Nanobody design against a salmonid CARD domain-containing protein

An aspartate exposed on a helix, with a methionine about one turn away, marked the site on the target, a CARD domain-containing protein from Salmonidae. The binder was a nanobody of 125 residues. All structures and binding effects described here came from computation, and none was measured in a laboratory.

Target sequence: LPGCSRELTDFKKYKHFVDHHRTALIDRVSQVEPLLDRLLERGIIIQNAYSEVRANRTNQKKMRELFDGPLKACGPKGKDIFLDILMDLEPFLISDLKGE

Starting nanobody: QVQLVETGGGLVQAGGSLRLSCAASGRTIKKYALAWFRQAPGTEREFVALIDDDGDTYYADSVKGRFVISRDNDKNMAYLQMNSLKSEDTAIYYCGAMVSFNVEEPDDQDSYLYWGQGTQVTVSS

Structure prediction before any mutation:
């Protein structure tokens, strides 16, 4: 029924959406080069990380390196920006993973 | 990118009402949680209310029962209906947007990626 309100304390201890869906994102993100371009533009990754990730031959290897390197090192805000970029580049994938 | 612009602020007598609007552009707000924060002079920005992408709402204790947050995704708008206003509600009110689908720490301003410029609300006694 309508009108449900939650307590603020209910929001603690969530695993970030991108970490929860790591495997699906590695397997299914197709627009990896535009993703890397936007991450560099937004300052989430630096030039040497960008170049190292791009040097991989497959999208899956690029995504795995991205997750294991720069994304692992960034905090929740960096992961929010990563998700924001994915919402623009991969809207159907993100909707699917959210359960819509 | 999302741009947020607040309107509807002004001067109002204690006990009165105001409705604030937050107009979004650049992208649909459908997948964002939207929130209002406020900042009085000499204080830190404080959480007022959030409405998530599913329409669930969360309020600071100081405004529960007096303020109502809502959204209209078709118009790309969020609203804050403020009733029974008090002098302590005087502040600049900011609209913010959070991208996280599992809303975490709605009262932490670092959770929000986009902010408006703010609109002044002044409640006179």
């Amino acid at each position: 029924l309508p009108g449900c309100s939650r307590e603020l304390t209910d929001f603690k201890k969530y695993k970030h959406f991108v970490d929860h869906h790591r495997t699906a994102l590695i397997d299914r993100v197709s627009q990896v080069e535009p993703l890397l371009d936007r991450l560099l533009e937004r300052g989430i990754i630096i030039q040497n990380a960008y170049s190292e990730v791009r040097a991989n031959r497959t999208n899956q290897k690029k995504m795995r390196e991205l997750f294991d390197g720069p994304l692992k090192a960034c905090g929740p805000k960096g992961k929010d920006i990563f998700l924001d970029i994915l919402m623009d580049l991969e809207p159907f994938l993100i909707s699917d993973l959210k359960g819509e | 990118q999302v741009q947020l612009v607040e309107t509807g602020g002004g001067l109002v007598q204690a006990g009165g009402s105001l409705r604030l609007s937050c107009a979004a552009s650049g992208r649909t707000i459908k997948k964002y949680a939207l929130a209002w924060f406020r900042q009085a002079p000499g204080t830190e920005r404080e959480f007022v209310a959030l409405i998530d992408d599913d329409g669930d709402t969360y309020y600071a204790d100081s405004v529960k029962g007096r303020f109502v947050i809502s959204r209209d995704n078709d118009k790309n708008m969020a609203y804050l209906q403020m009733n029974s206003l008090k002098s302590e509600d005087t502040a600049i009110y900011y609209c913010g947007a959070m991208v996280s689908f599992n809303v975490e720490e709605p009262d932490d301003q670092d959770s929000y990626l986009y902010w408006g410029q703010g609109t002044q609300v002044t409640v006179s006694s």

Numbering runs sequentially along each chain and follows no antibody scheme. Initially, the binder's CDR1 and CDR3 loops met around target D84 and M87, while CDR2 reached target R6 and K98. Each step made one or more replacements in the binder and was compared with the current lead, the best design up to that point.

In the Y58M variant, predicted recognition of the target was intact, and the starting design remained the lead. The CDR2 tyrosine had hydrogen-bonded to target R6 and lain against R6 and F11, whereas methionine found no lasting partner. The salt bridge from binder D56 to R6 also disappeared, suggesting that this edge of the interface contributed little.

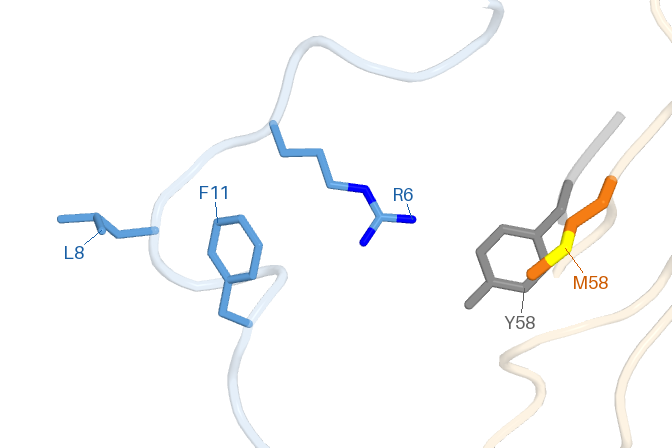
Y58M is shown with the old side chain in gray, the new one in orange and target R6, L8 and F11 in blue. Dashes in these pictures mark polar contacts in a single prediction; the text goes by what most predictions agree on, which may be fewer bonds.

Next came D110N, with which modelled binding held, and the lead was unchanged. This CDR3 position only grazed target K77 as either aspartate or asparagine, which may be why its charge made little difference.

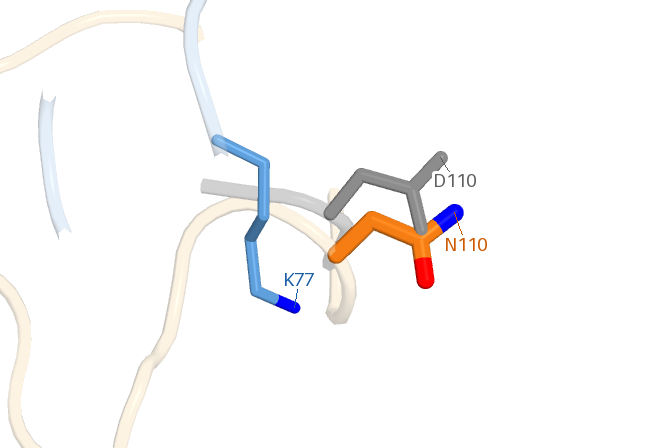
D110N is shown beside target K77.

Predicted binding by the K31F variant surpassed that of the current lead. The CDR1 lysine had rested on target M87 and formed a salt bridge with E100. Phenylalanine gave up the bridge, kept M87 and extended to S95 and K98. A broad ring against methionine and the hydrocarbon stretch of a lysine was probably worth more than an exposed ion pair. K31F was carried forward.

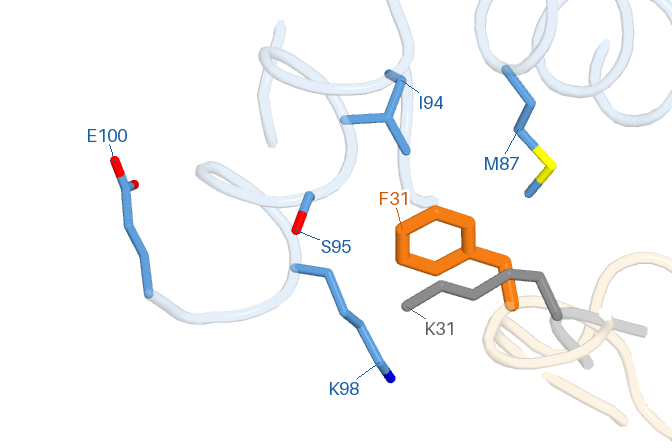
K31F is shown with target M87, I94, S95, K98 and E100.

Carrying Y32H+V99I, the binder formed a computed interaction that matched that of the current lead, and neither replacement was kept. In CDR1, histidine preserved the tyrosine's hydrogen bond to target D84 and its contact with M87. In CDR3, isoleucine stayed on M87 but traded L83 for D80 and D84. Both replacements conserved the local chemistry, a plausible reason for the tie.

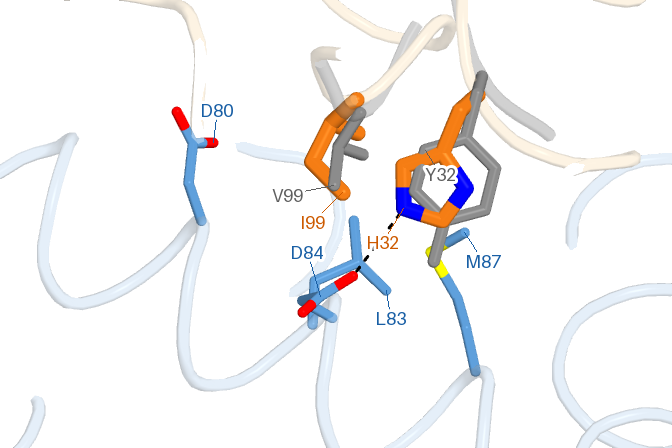
Y32H+V99I is shown with target D80, L83, D84 and M87.

When Y58M was tried on the lead containing F31, predicted recognition was intact, and the lead stood. The tyrosine now leaned only on target L8, and methionine let go of it at no apparent cost.

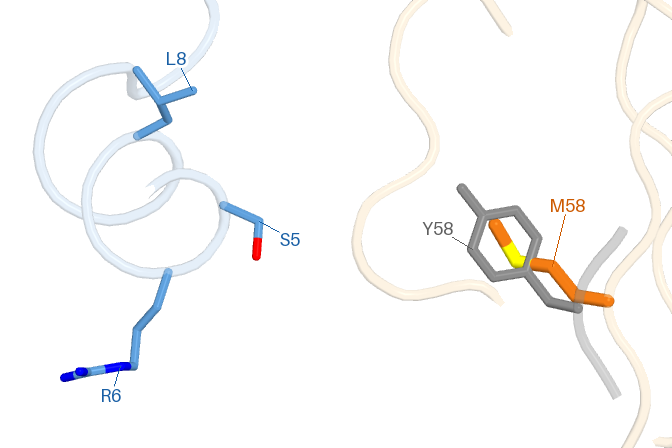
Y58M is shown near target S5, R6 and L8.

With S111D+L113Y, modelled binding worsened greatly. In CDR3, serine had just brushed target K77 and leucine had sat against D84, but the variant could not be placed reliably on the target. An added negative charge near target D80, or a bulky ring against the helix, might have been responsible. The paired change could not distinguish them, and both were dropped.

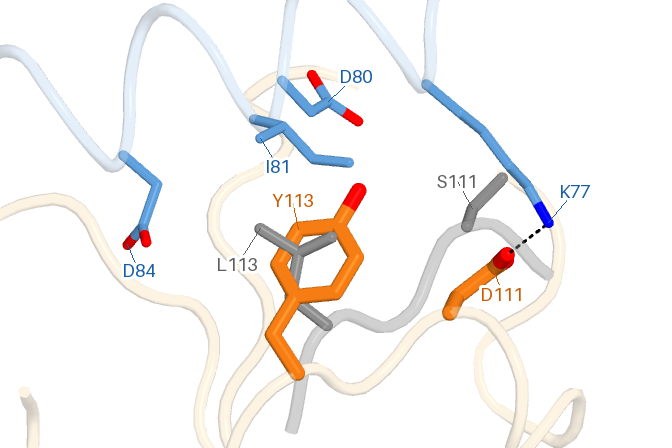
S111D+L113Y is shown with target K77, D80, I81 and D84.

Predicted binding by the E104R variant exceeded that of the current lead. The CDR3 glutamate had scarcely reached target Y14, whereas arginine lay against P76 and formed a salt bridge with D80. Binder N102 also gained contact with target F17. Reversing the charge apparently gave a nearly idle position an acidic partner, and E104R joined K31F in the lead.

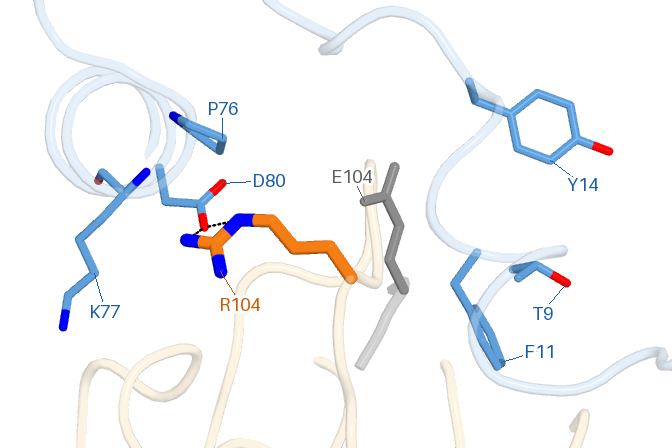
E104R is shown with target F11, Y14, P76, K77 and D80.

Carrying Y58M on this background, the binder was computed to interact about as strongly as the current lead, which was retained. Tyrosine had only skimmed target E7, and methionine made no persistent contact. The binder shifted and its N102 left target H16 and F17, without a clear net effect.

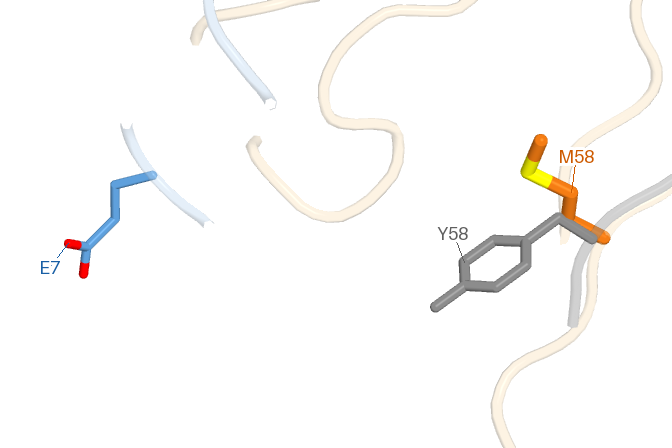
Y58M is shown near target E7.

In the G55W+V103W variant, predicted recognition was preserved, and the pair was not adopted. W55 in CDR2 only brushed target G3 and C4, where glycine had had no regular partner. Position 103 in CDR3 moved from target F11 to H16, P76 and D80, and the backbone of binder Y112 bonded to target K77. Binder N102 lost H16 and F17, however, so gains and losses may have cancelled.

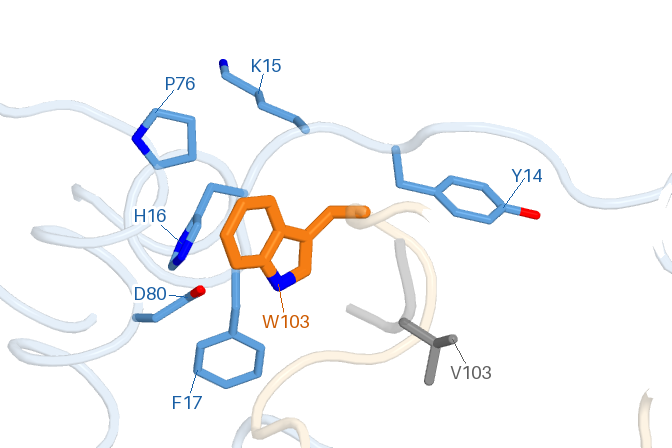
V103W is shown with target H16, F17, P76 and D80, with the old binder laid onto the new pose.

The following step made Y32W+E105D, and modelled binding improved. Tryptophan, whose ring NH is a hydrogen-bond donor, kept the bond to target D84 but left M87. The shorter aspartate in CDR3 withdrew from target K12. The gains appeared nearby: binder R27 bonded to the backbone of target D84 and settled against D88, and binder F31 reached target P91. CDR1 may have been better seated, although neither replacement could be credited alone. Both were carried forward.

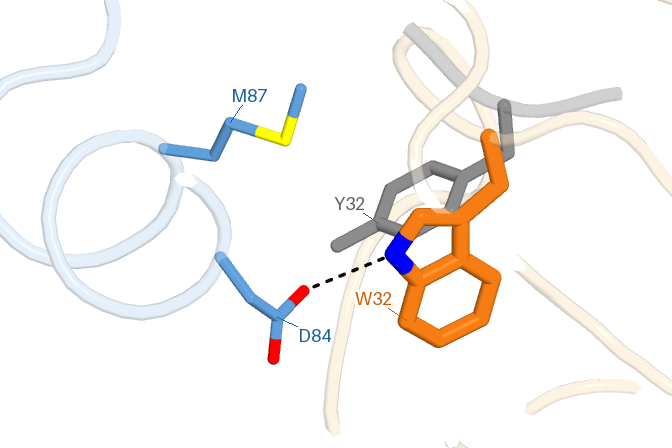
Y32W is shown with target D84 and M87.

Predicted binding by the Y114G variant trailed far behind that of the current lead. The CDR3 tyrosine had both hydrogen-bonded to target D84 and covered it, and glycine did neither. Binder V99 also lost D84, and binder L113 lost target I81, suggesting that the ring supported its neighbours too. Tyrosine was retained.

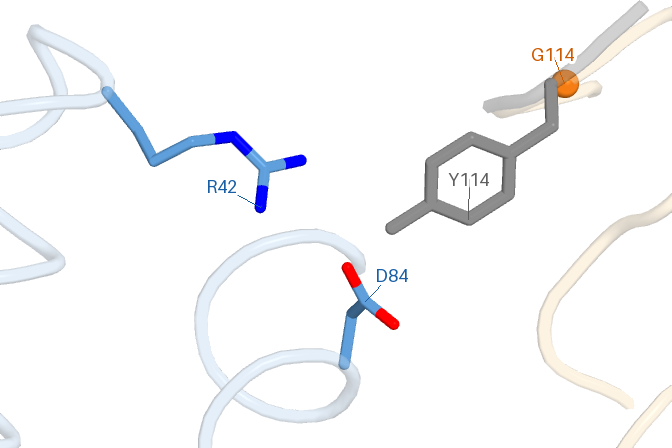
Y114G is shown with target R42 and D84.

Carrying R27H, the binder formed a far weaker computed interaction than the current lead. The CDR1 arginine had made salt bridges with target D84 and D88. Histidine still hydrogen-bonded to D84 but formed neither bridge, and binder R104 came away from target P76. A short, mostly neutral side chain seemed unable to serve this acidic pair, and arginine stayed.

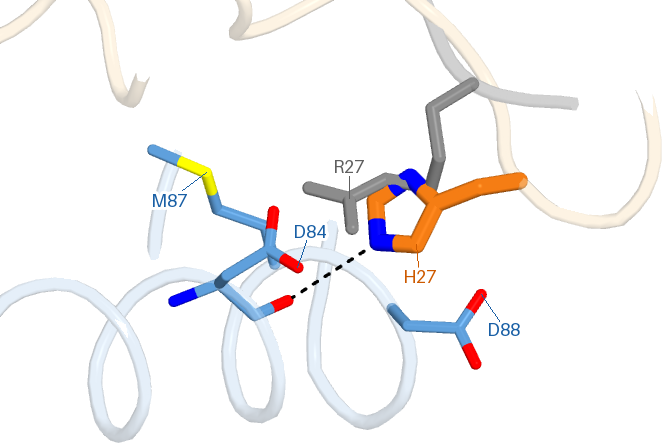
R27H is shown with target D84, M87 and D88.

In the F101Y+Y114V variant, predicted recognition was much poorer, and no dependable binding arrangement emerged. F101 in CDR3 had nestled among target F17, M87, I94 and K98, a largely nonpolar setting that might disfavor a hydroxyl. Valine, however, could not supply the bond from Y114 to target D84. Given the Y114G result, that loss may have been enough, leaving the effect of F101Y unknown. The pair was discarded.

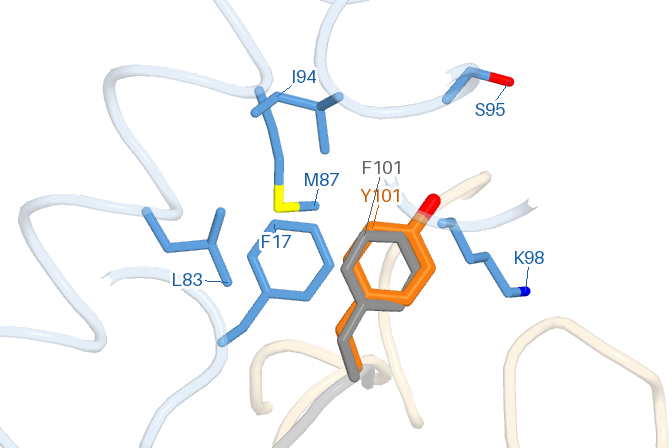
F101Y is shown with target F17, L83, M87, I94, S95 and K98.

For V99T+N102W, both in CDR3, modelled binding worsened, and the lead was kept. Threonine hydrogen-bonded to target D84 but gave up valine's snug fit against D80, L83, D84 and M87. Tryptophan spread over target K13, K15, H16 and F17 but lost asparagine's bond to the F17 backbone. Binder F31 also left target P91 and I94. Lost nonpolar contact was a possible cause, though the replacements were not tested separately.

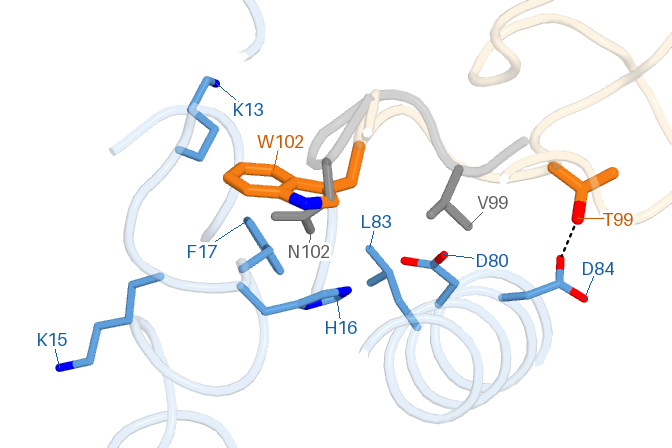
V99T+N102W is shown with target K13, K15, H16, F17, D80, L83 and D84.

Predicted binding by the D56T variant fell short of that of the current lead, and it was set aside. The CDR2 aspartate had paired with target R6, while neutral threonine had no stable partner. That bridge had vanished harmlessly in the first step, so the accompanying losses may have mattered more: binder R27 left target D88, and binder F31 left P91.

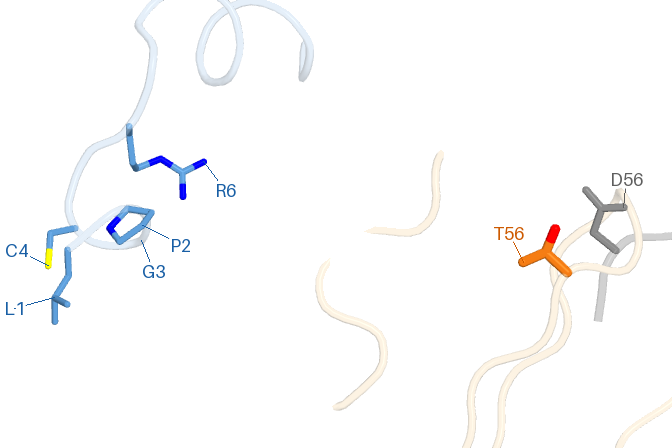
D56T is shown with target P2, G3, C4 and R6.

Carrying D53Q, the binder formed a weaker computed interaction than the current lead. The CDR2 aspartate had made a salt bridge with target K98, and uncharged glutamine made no lasting contact. Binder F31 also slipped from target P91 and I94, so the bridge may have helped hold the ring in place. Aspartate was retained.

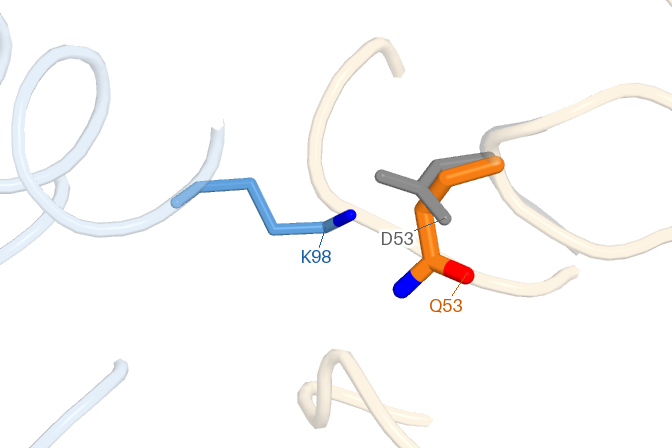
D53Q is shown beside target K98.

In the Y58M variant of the lead now containing W32 and D105, predicted recognition was better. Tyrosine had lain on target R6 and F11, and methionine again had no regular contact. The binder shifted, its S100 hydrogen-bonding to target H16 and D80 and its F31 gaining K98. Meanwhile binder D54 lost target K98, and binder F101 left F17 and M87. Since the same replacement had been neutral before, the benefit probably arose from the new pose on this particular background. Y58M was carried forward.

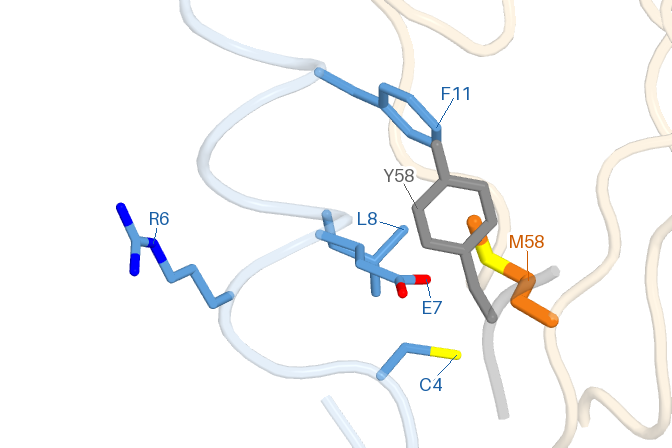
Y58M is shown with target R6, E7, L8 and F11.

With S111Y, modelled binding worsened, and serine was kept. Either side chain only grazed target D80, so local contacts did not explain the result. The binder did move, restoring the earlier contacts of its D54 and F101 while losing the S100 hydrogen bonds and the contact between F31 and target K98. The larger residue may have disfavored the newly adopted pose.

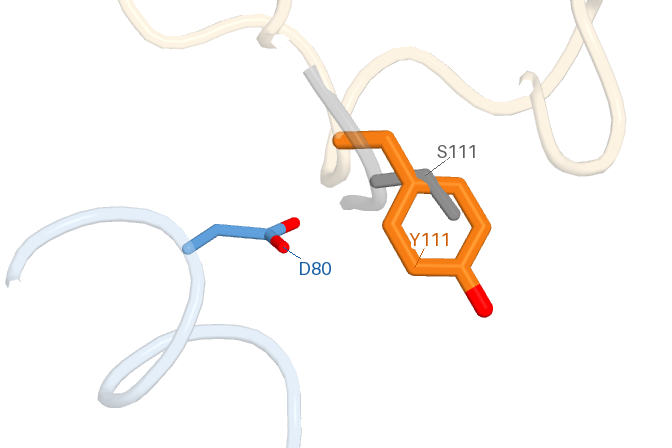
S111Y is shown beside target D80.

Predicted binding by the F31L variant trailed that of the current lead. Phenylalanine had spanned target M87, P91, I94, S95 and K98. Leucine kept M87, I94 and S95 but missed P91 and met K98 only through a backbone hydrogen bond. As with the original lysine, a non-aromatic side chain seemed to cover this patch less well, and phenylalanine stayed.

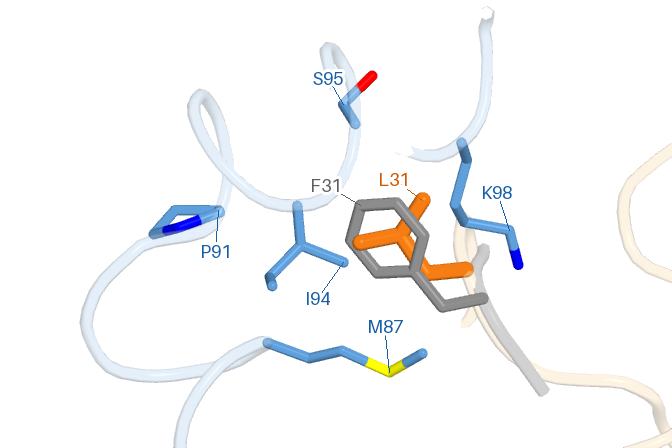
F31L is shown with target M87, P91, I94, S95 and K98.

The best design overall carried K31F+Y32W+Y58M+E104R+E105D. It was predicted to bind far better than the starting nanobody, and its interface was modelled with confidence.

Final nanobody: QVQLVETGGGLVQAGGSLRLSCAASGRTIKFWALAWFRQAPGTEREFVALIDDDGDTMYADSVKGRFVISRDNDKNMAYLQMNSLKSEDTAIYYCGAMVSFNVRDPDDQDSYLYWGQGTQVTVSS

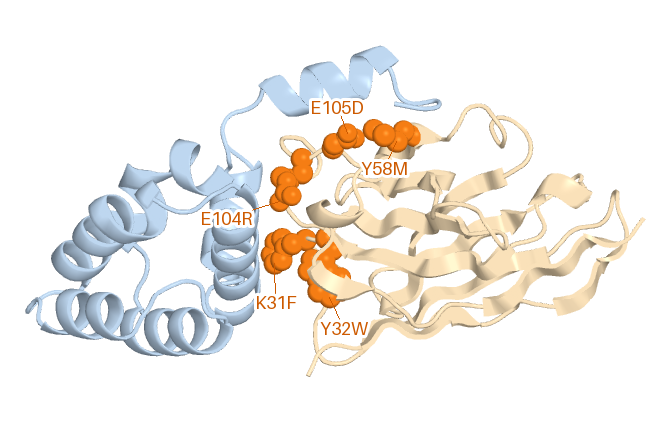
The final complex is shown with the target in pale blue, the binder in pale orange and the side chains that differ from the start as orange spheres.

Taken together, the predictions favored a binder built around target D84. That meant arginine at binder position 27 to bridge D84 and D88, tyrosine at 114 to bond to and cover D84, and a hydrogen-bonding ring at 32. On one side, they favored phenylalanine at 31 across the target patch from M87 to K98, with aspartate at 53 paired to K98. On the other, they favored arginine at 104 against target D80, where binder S100 also bonded. Compact nonpolar residues at 99 and 113 lined the helix, although the evidence for them came from paired replacements.

The predictions disfavored removing the charge at binder positions 27, 53 or 56, losing the rings at 31 or 114, and adding bulk at 111. Extra tryptophans at the margins brought no computed gain in the combinations tried. Position 58 needed no target contact, and methionine there was favored only once the other retained replacements were in place.